The binder covered a surface made of a β-strand edge, the neighboring strands and loops, and a short helix. The target was a bacterial DUF2442 domain-containing protein, and the binder was a 76-residue minibinder.

Target sequence: MNFSTIEIETPDIVQVAINEEDLTVELSDGRTITVPIAWFPRLVHATERERANWRLIAGGKGIHWPDLDEDISVQALILGKPSQESPESLKKWLDSHKKKT

Starting binder: ERRNRLEVRRRLSEDGKYLVLDARVRNPDGEKLWYFNAQQEVDPSLSEAEILAKYRRMARRQIARYADKIEAALAQ

The two are predicted to dock like this:
């Protein structure tokens, strides 16, 4: 039984690797997590350059992609939670993003 | 003699905060068949020798992680 009210200290991200299929993060506690890029549709629609343009935020507890306005938390990766973005929100972003590129 | 090739580039980001590894497999016509990008944060006060050592470890680890995909792309 998971204790939904307990906040657990998460490790920091020490390395990120990305390709057209997967996102892999290495954590300060020695774990490596790989998830399909399809969990994050904005990353799927991004260019190679946009995918590579990220920075750590919150002291290594998250990853931010400025070109995509996308954030991924370490907690979401550990819990196996894909993007919760609605189809409507994604469509609006796609329409706006393609005009900028 | 016309073979697919693996290209690996190692650099610092422009702000000096990230070691960046880009790897691509290309066919003889220059078309990208597969790629990955990997980056890690670094202390910008590190010496050149320390930075180079970190690049070598990063490259070895990431090439090993993707070895099967790299070999498959090279064999296409």
């Amino acid at each position: 039984m998971n204790f939904s009210t307990i906040e657990i200290e998460t490790p920091d991200i020490v390395q990120v690797a990305i390709n057209e299929e997967d996102l892999t993060v290495e954590l300060s506690d020695g774990r490596t997590i790989t998830v399909p890029i399809a969990w994050f549709p904005r990353l799927v629609h991004a260019t190679e350059r946009e995918r590579a343009n990220w920075r750590l935020i919150a002291g290594g507890k998250g990853i931010h992609w400025p070109d995509l306005d996308e954030d991924i938390s370490v907690q979401a990766l550990i819990l196996g939670k894909p993007s919760q973005e609605s189809p409507e929100s994604l469509k609006k972003w796609l329409d706006s993003h393609k005009k900028k590129t | 003699e016309r073979r697919n090739r693996l290209e690996v580039r190692r650099r610092l980001s422009e702000d000096g905060k990230y070691l960046v590894l880009d790897a691509r497999v290309r066919n003889p016509d220059g078309e990208k068949l597969w790629y990955f990008n990997a980056q890690q944060e670094v202390d910008p006060s590190l010496s050149e020798a320390e930075i180079l050592a970190k690049y070598r470890r990063m490259a070895r680890r990431q090439i090993a992680r993707y070895a099967d995909k790299i070999e498959a792309a090279l064999a296409q």

All structures and binding outcomes here came from computation, not from experiment.

In the starting model, the binder's third strand paired with the target's strand, joining the backbones of binder Asn37 and Gln39 to target Ile18 and Val16. The binder's helix lay over target Gln15, Ala17, Thr24 and Glu26, and its second strand reached target Trp54 and Leu56. Basic binder side chains formed salt bridges with target Glu20, Glu21, Glu26 and Glu48. Each design below was made from the best one so far, called the parent.

## Design 1: binder positions 32 and 61

The binder was altered by threonine in place of Lys32 and glutamine in place of Arg61. Its predicted grip on the target loosened.

Lys32, in a loop, had formed salt bridges with target Glu20 and Glu48, whereas threonine only grazed Glu48. On the helix, Gln61 traded a salt bridge with target Glu26 for hydrogen bonds to Gln15 and Glu26. Removing two positive charges from an acidic neighborhood probably outweighed the new bonds, though the cost could not be divided between the replacements. Both were dropped.

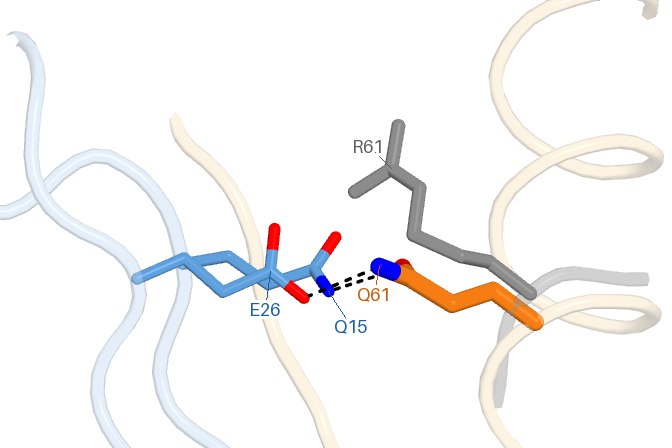
Glutamine in place of binder Arg61 near target Gln15 and Glu26, with the old side chain gray, the new one orange and target residues blue. Dashes in these pictures mark polar contacts in a single prediction; the text counts only contacts that most of the models share.

## Design 2: binder position 40

Predicted binding with phenylalanine in place of Gln40 was far worse than the parent's.

Gln40, on the pairing strand, had rested against target Gln15. The new design gave no reliable bound structure, so its contacts could not be read. A rigid, nonpolar ring may have been a poor substitute for a flexible amide beside that polar residue.

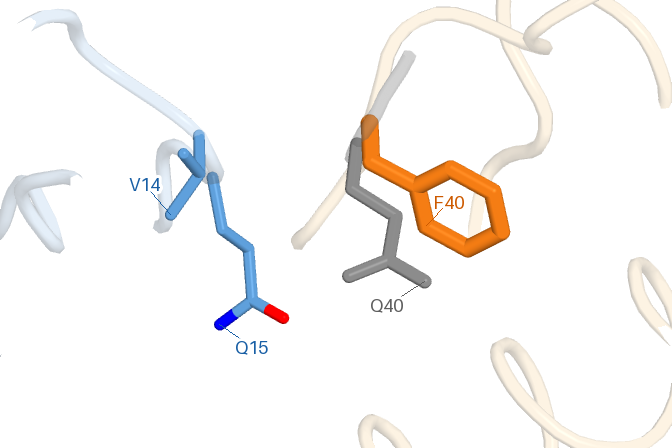
Phenylalanine in place of binder Gln40, with target Val14 and Gln15.

## Design 3: binder positions 37 and 40

Next came tyrosine in place of Asn37 and leucine in place of Gln40, predicted to bind far more loosely than the parent.

Asn37 had paired with the backbone of target Ile18 while touching Ala52, and Gln40 had lain against target Gln15. The model no longer placed the binder with confidence. Two amides on the pairing strand had become more hydrophobic groups, and either could have been responsible.

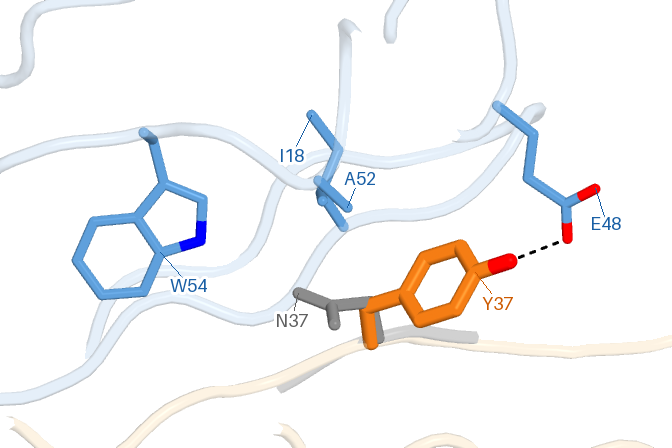
Tyrosine in place of binder Asn37, with target Ile18, Glu48, Ala52 and Trp54.

## Design 4: binder position 38

With isoleucine in place of Ala38, predicted binding weakened sharply.

The alanine had sat against target Ala17, between the two binder residues that made the backbone pairing. No dependable complex emerged with isoleucine. It usually suits strands well, so the likelier problem was a lack of room for its branched side chain.

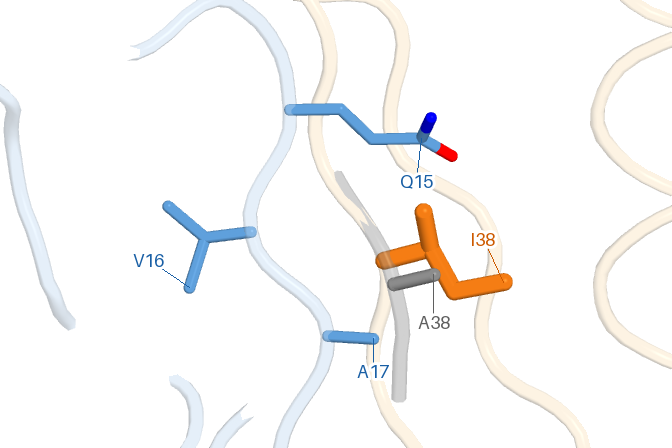
Isoleucine in place of binder Ala38, with target Gln15, Val16 and Ala17.

## Design 5: binder positions 41 and 69

Proline went in place of Glu41 and arginine in place of Lys69, and the predicted grip tightened.

Glu41 had touched only target Leu56, while proline reached both Val14 and Leu56. A compact nonpolar ring plausibly suited these hydrophobic partners better than a carboxylate did. On the helix, Arg69 kept the lysine's salt bridge to target Glu21 and added one to Asp22, as its broad guanidinium group allows. Binder Trp34 also gained a hydrogen bond to target Glu21. Neither replacement was tested alone, and both went into the new parent.

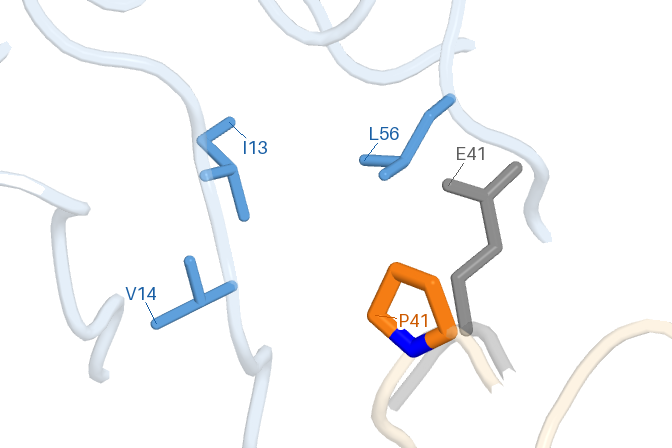
Proline in place of binder Glu41, with target Ile13, Val14 and Leu56.

## Design 6: binder position 39

Modelled binding after putting methionine in place of Gln39 fell far below the parent's.

Besides pairing with target Val16, Gln39 had leaned on Trp54 and hydrogen-bonded to the backbone of Ala52. The methionine design had no trustworthy binding position. Methionine has a similar reach but cannot donate that bond, so it may have crowded a polar backbone group without satisfying it.

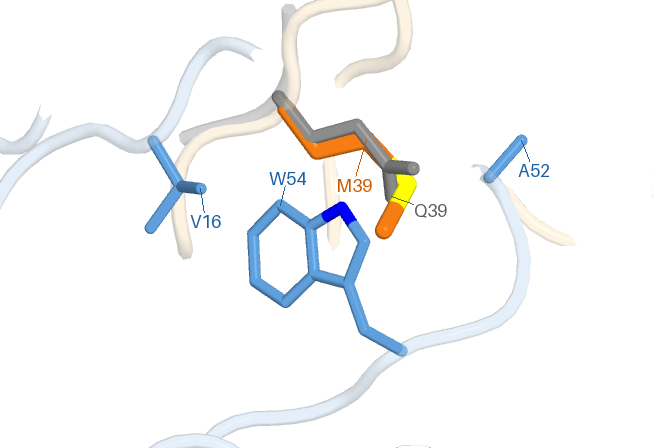
Methionine in place of binder Gln39, with target Val16, Ala52 and Trp54.

## Design 7: binder position 39

Isoleucine in place of Gln39 was flagged as probably much looser than the parent.

Again the model could not settle on a complex. Isoleucine also lacks the amide that had reached target Ala52, and it branches next to the backbone, where it may have obstructed pairing with target Val16.

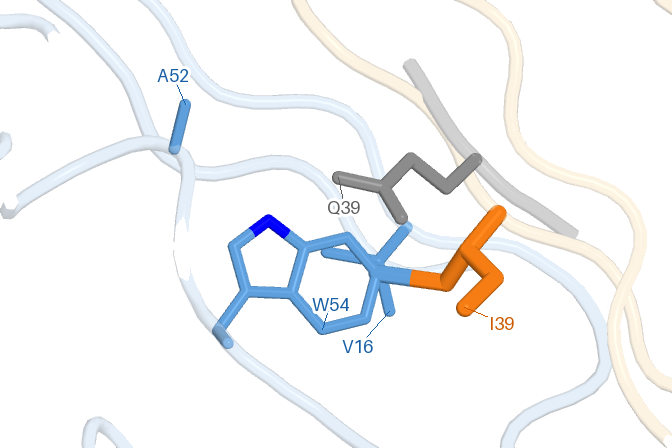
Isoleucine in place of binder Gln39, with target Val16, Ala52 and Trp54.

## Design 8: binder position 38

With methionine in place of Ala38, computed binding dropped steeply.

The alanine's contact with target Ala17 gave way to an uncertain pose. Since a flexible, unbranched side chain failed as isoleucine had, size seemed a better explanation than shape.

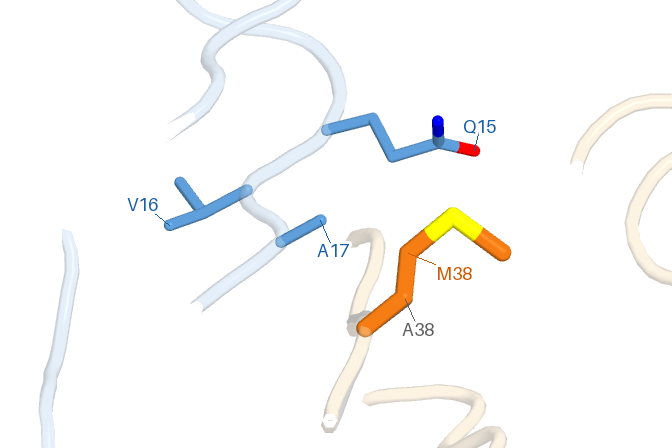
Methionine in place of binder Ala38, with target Gln15, Val16 and Ala17.

## Design 9: binder position 39

The binder received glycine in place of Gln39. Its hold on the target was predicted to strengthen.

Glycine gave up the glutamine's contacts with target Ala52 and Trp54, but kept the pairing with Val16 and added a hydrogen bond from its backbone to Gln15. The neighbors shifted too. Binder Phe36, Asn37 and Tyr18 gained contacts with target Asn19, Ile18 and Arg55, respectively, while binder Tyr35 lost those with target Asn19, Glu20 and Arg51.

The glutamine's side-chain hydrogen bond was evidently dispensable. One reading of all the variants is that this spot was cramped: glutamine partly paid for its bulk with that bond, methionine and isoleucine could not, and glycine let the strands settle together. This design became the parent.

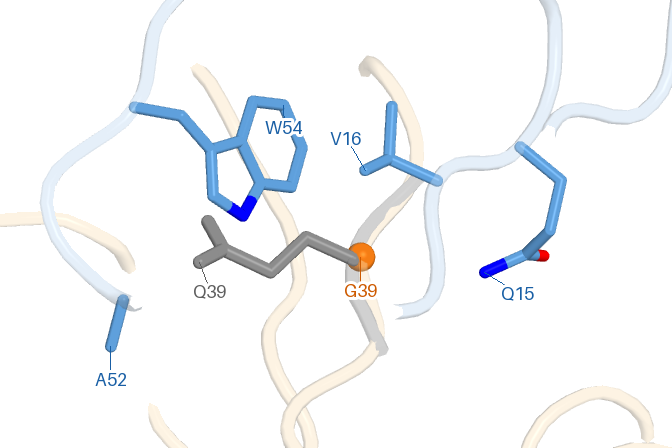
Glycine in place of binder Gln39, with target Gln15, Val16, Ala52 and Trp54.

## Design 10: binder position 37

Binding with leucine in place of Asn37 was predicted to be much poorer than the parent's.

In this parent, Asn37 paired with target Ile18, nestled against Ile18 and Ala52, and hydrogen-bonded to Trp54. Leucine yielded no credible complex. It is roughly the same shape as asparagine, which suggested that the amide's polarity mattered.

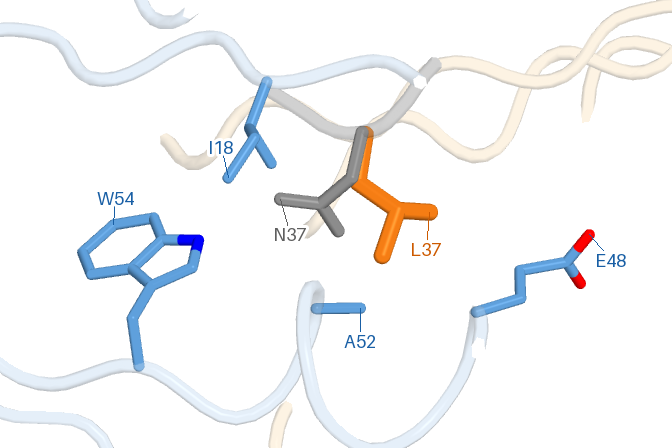
Leucine in place of binder Asn37, laid onto the earlier design's pose, with target Ile18, Glu48, Ala52 and Trp54.

## Design 11: binder position 37

Phenylalanine in place of Asn37 came out as probably far looser than the parent.

The binder's placement was again unreliable. The ring could not reproduce the hydrogen bond to target Trp54 and probably needed more space than Ile18 and Ala52 left. This made it plausible that the earlier tyrosine had been harmful too.

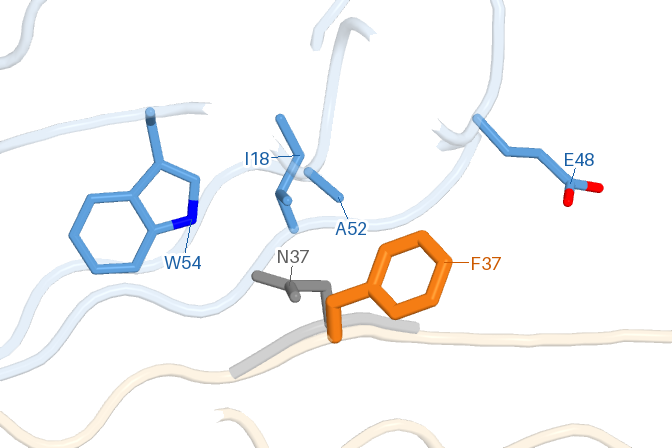
Phenylalanine in place of binder Asn37, with target Ile18, Glu48, Ala52 and Trp54.

## Design 12: binder positions 38 and 40

With proline in place of Ala38 and tryptophan in place of Gln40, predicted binding weakened greatly.

Locally, little looked amiss. Pro38 touched target Gln15 and Ala17, and Trp40 retained the parent's packing and hydrogen bond with Gln15. However, binder Asn37 lost its backbone pairing with target Ile18, and binder Trp34 and Phe36 left target Asn19, although Tyr35 picked up contacts there. Proline lacks a backbone NH and can distort the middle of a strand, which would fit the lost pairing, but the tryptophan may have contributed.

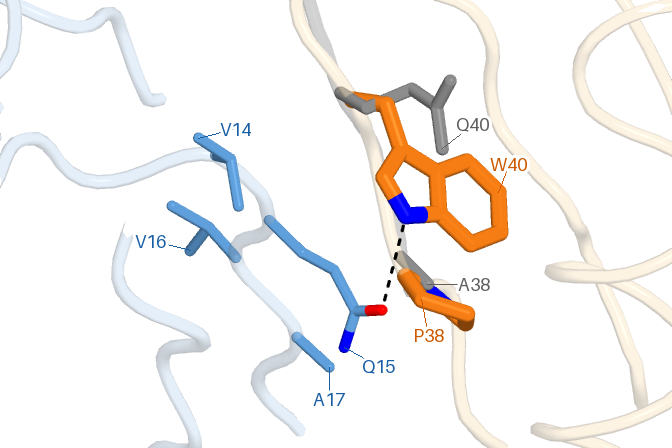
Proline in place of binder Ala38 and tryptophan in place of Gln40, with target Val14, Gln15, Val16 and Ala17.

## Design 13: binder position 34

The binder was given serine in place of Trp34, and its modelled grip became far weaker.

The tryptophan had covered target Asn19, whereas serine made no consistent contact. Further along the strand, binder Gly39 and Gln40 both lost hydrogen bonds to target Gln15. The broad indole may therefore have helped seat the whole strand.

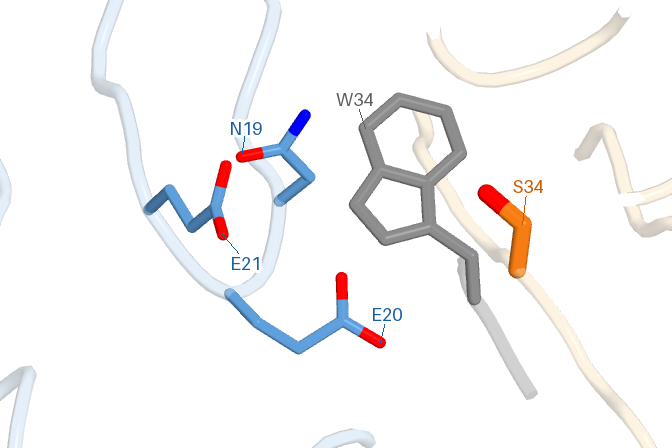
Serine in place of binder Trp34, with target Asn19, Glu20 and Glu21.

## Design 14: binder position 18

Predicted binding with histidine in place of Tyr18 was better than the parent's.

On the second strand, histidine did what tyrosine had done, lying against target Trp54, Arg55 and Leu56 and hydrogen-bonding to the Leu56 backbone. The gains appeared nearby, where binder Glu14 formed a salt bridge with target Arg55 and a hydrogen bond with Asn53. Binder Asn37, Gln40 and Arg65 each lost some packing. Perhaps the smaller ring let the Glu14 loop approach, since the contacts at position 18 did not themselves explain the gain. Histidine was carried forward.

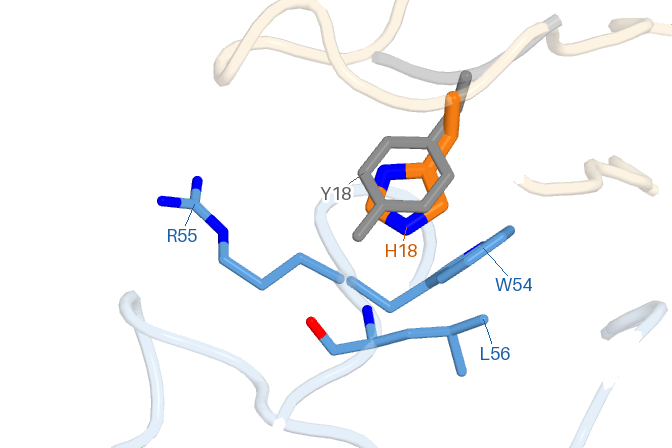
Histidine in place of binder Tyr18, with target Trp54, Arg55 and Leu56.

## Design 15: binder position 62

Leucine in place of Gln62 was predicted to bind far less tightly than the parent.

From the helix, Gln62 had packed against target Gln15 and hydrogen-bonded to Glu26. Leucine merely brushed Gln15 and Ala17, and binder Glu14 lost its contacts with target Asn53 and Arg55. Losing a polar link on one side may have shifted the binder enough to affect the other.

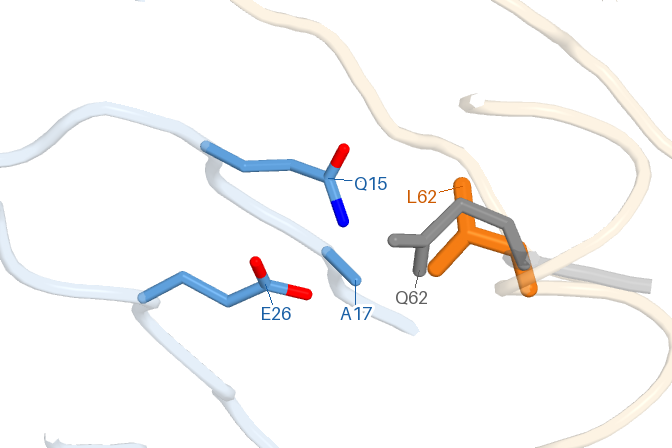
Leucine in place of binder Gln62, with target Gln15, Ala17 and Glu26.

## Design 16: binder positions 35 and 40

With phenylalanine in place of Tyr35 and valine in place of Gln40, expected binding fell a long way.

Tyr35 had rested on target Glu48 and Ala52, while Gln40 by now only skimmed target Val14, Gln15 and Trp54. No convincing complex was obtained. Both replacements removed polar groups, but the parent's contacts did not account for so large a loss, and neither could be singled out.

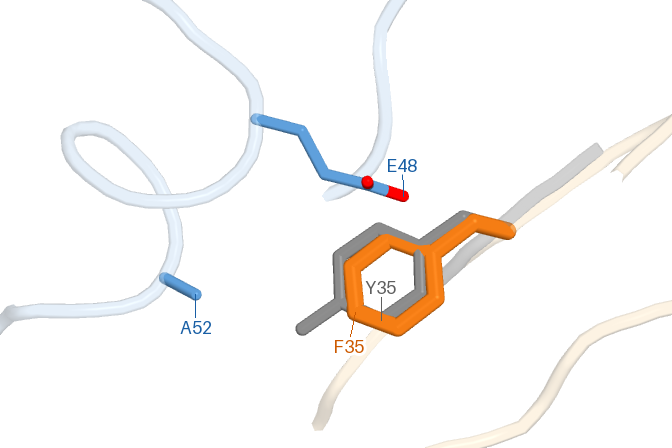
Phenylalanine in place of binder Tyr35, with target Glu48 and Ala52.

## What the predictions favored

Design 14 was the best overall, with a confidently modelled interface and predicted binding far better than the start's. It carried histidine in place of Tyr18, glycine in place of Gln39, proline in place of Glu41 and arginine in place of Lys69.

Final binder: ERRNRLEVRRRLSEDGKHLVLDARVRNPDGEKLWYFNAGQPVDPSLSEAEILAKYRRMARRQIARYADRIEAALAQ

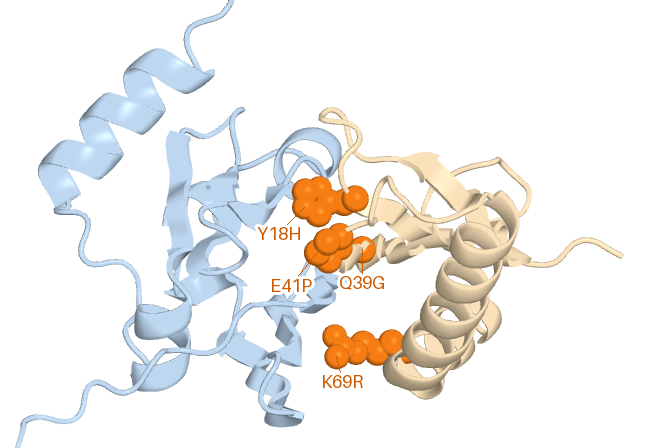
The whole final complex, with the target pale blue, the binder pale orange and side chains that differ from the start as orange spheres.

The predictions favored a close-fitting strand paired with target Val16 and Ile18, carrying a small amide at binder position 37, alanine at 38 and glycine at 39. Around it, they favored Trp34 over target Asn19, the compact His18 ring against target Trp54, Arg55 and Leu56, and Gln62 as a hydrogen-bond donor to target Glu26. Pro41 by the target's Val14 and Leu56, and Arg69 by its Glu21 and Asp22, were favored as a pair. So was keeping Lys32 and Arg61 opposite the target's glutamates.

The clearest thing to avoid was hydrophobic bulk at binder positions 37 to 39. Every design that replaced Gln40 also fared far worse, although only phenylalanine was tested alone. Overall, the models preferred small residues where the backbones met, with polar and charged partners kept around them.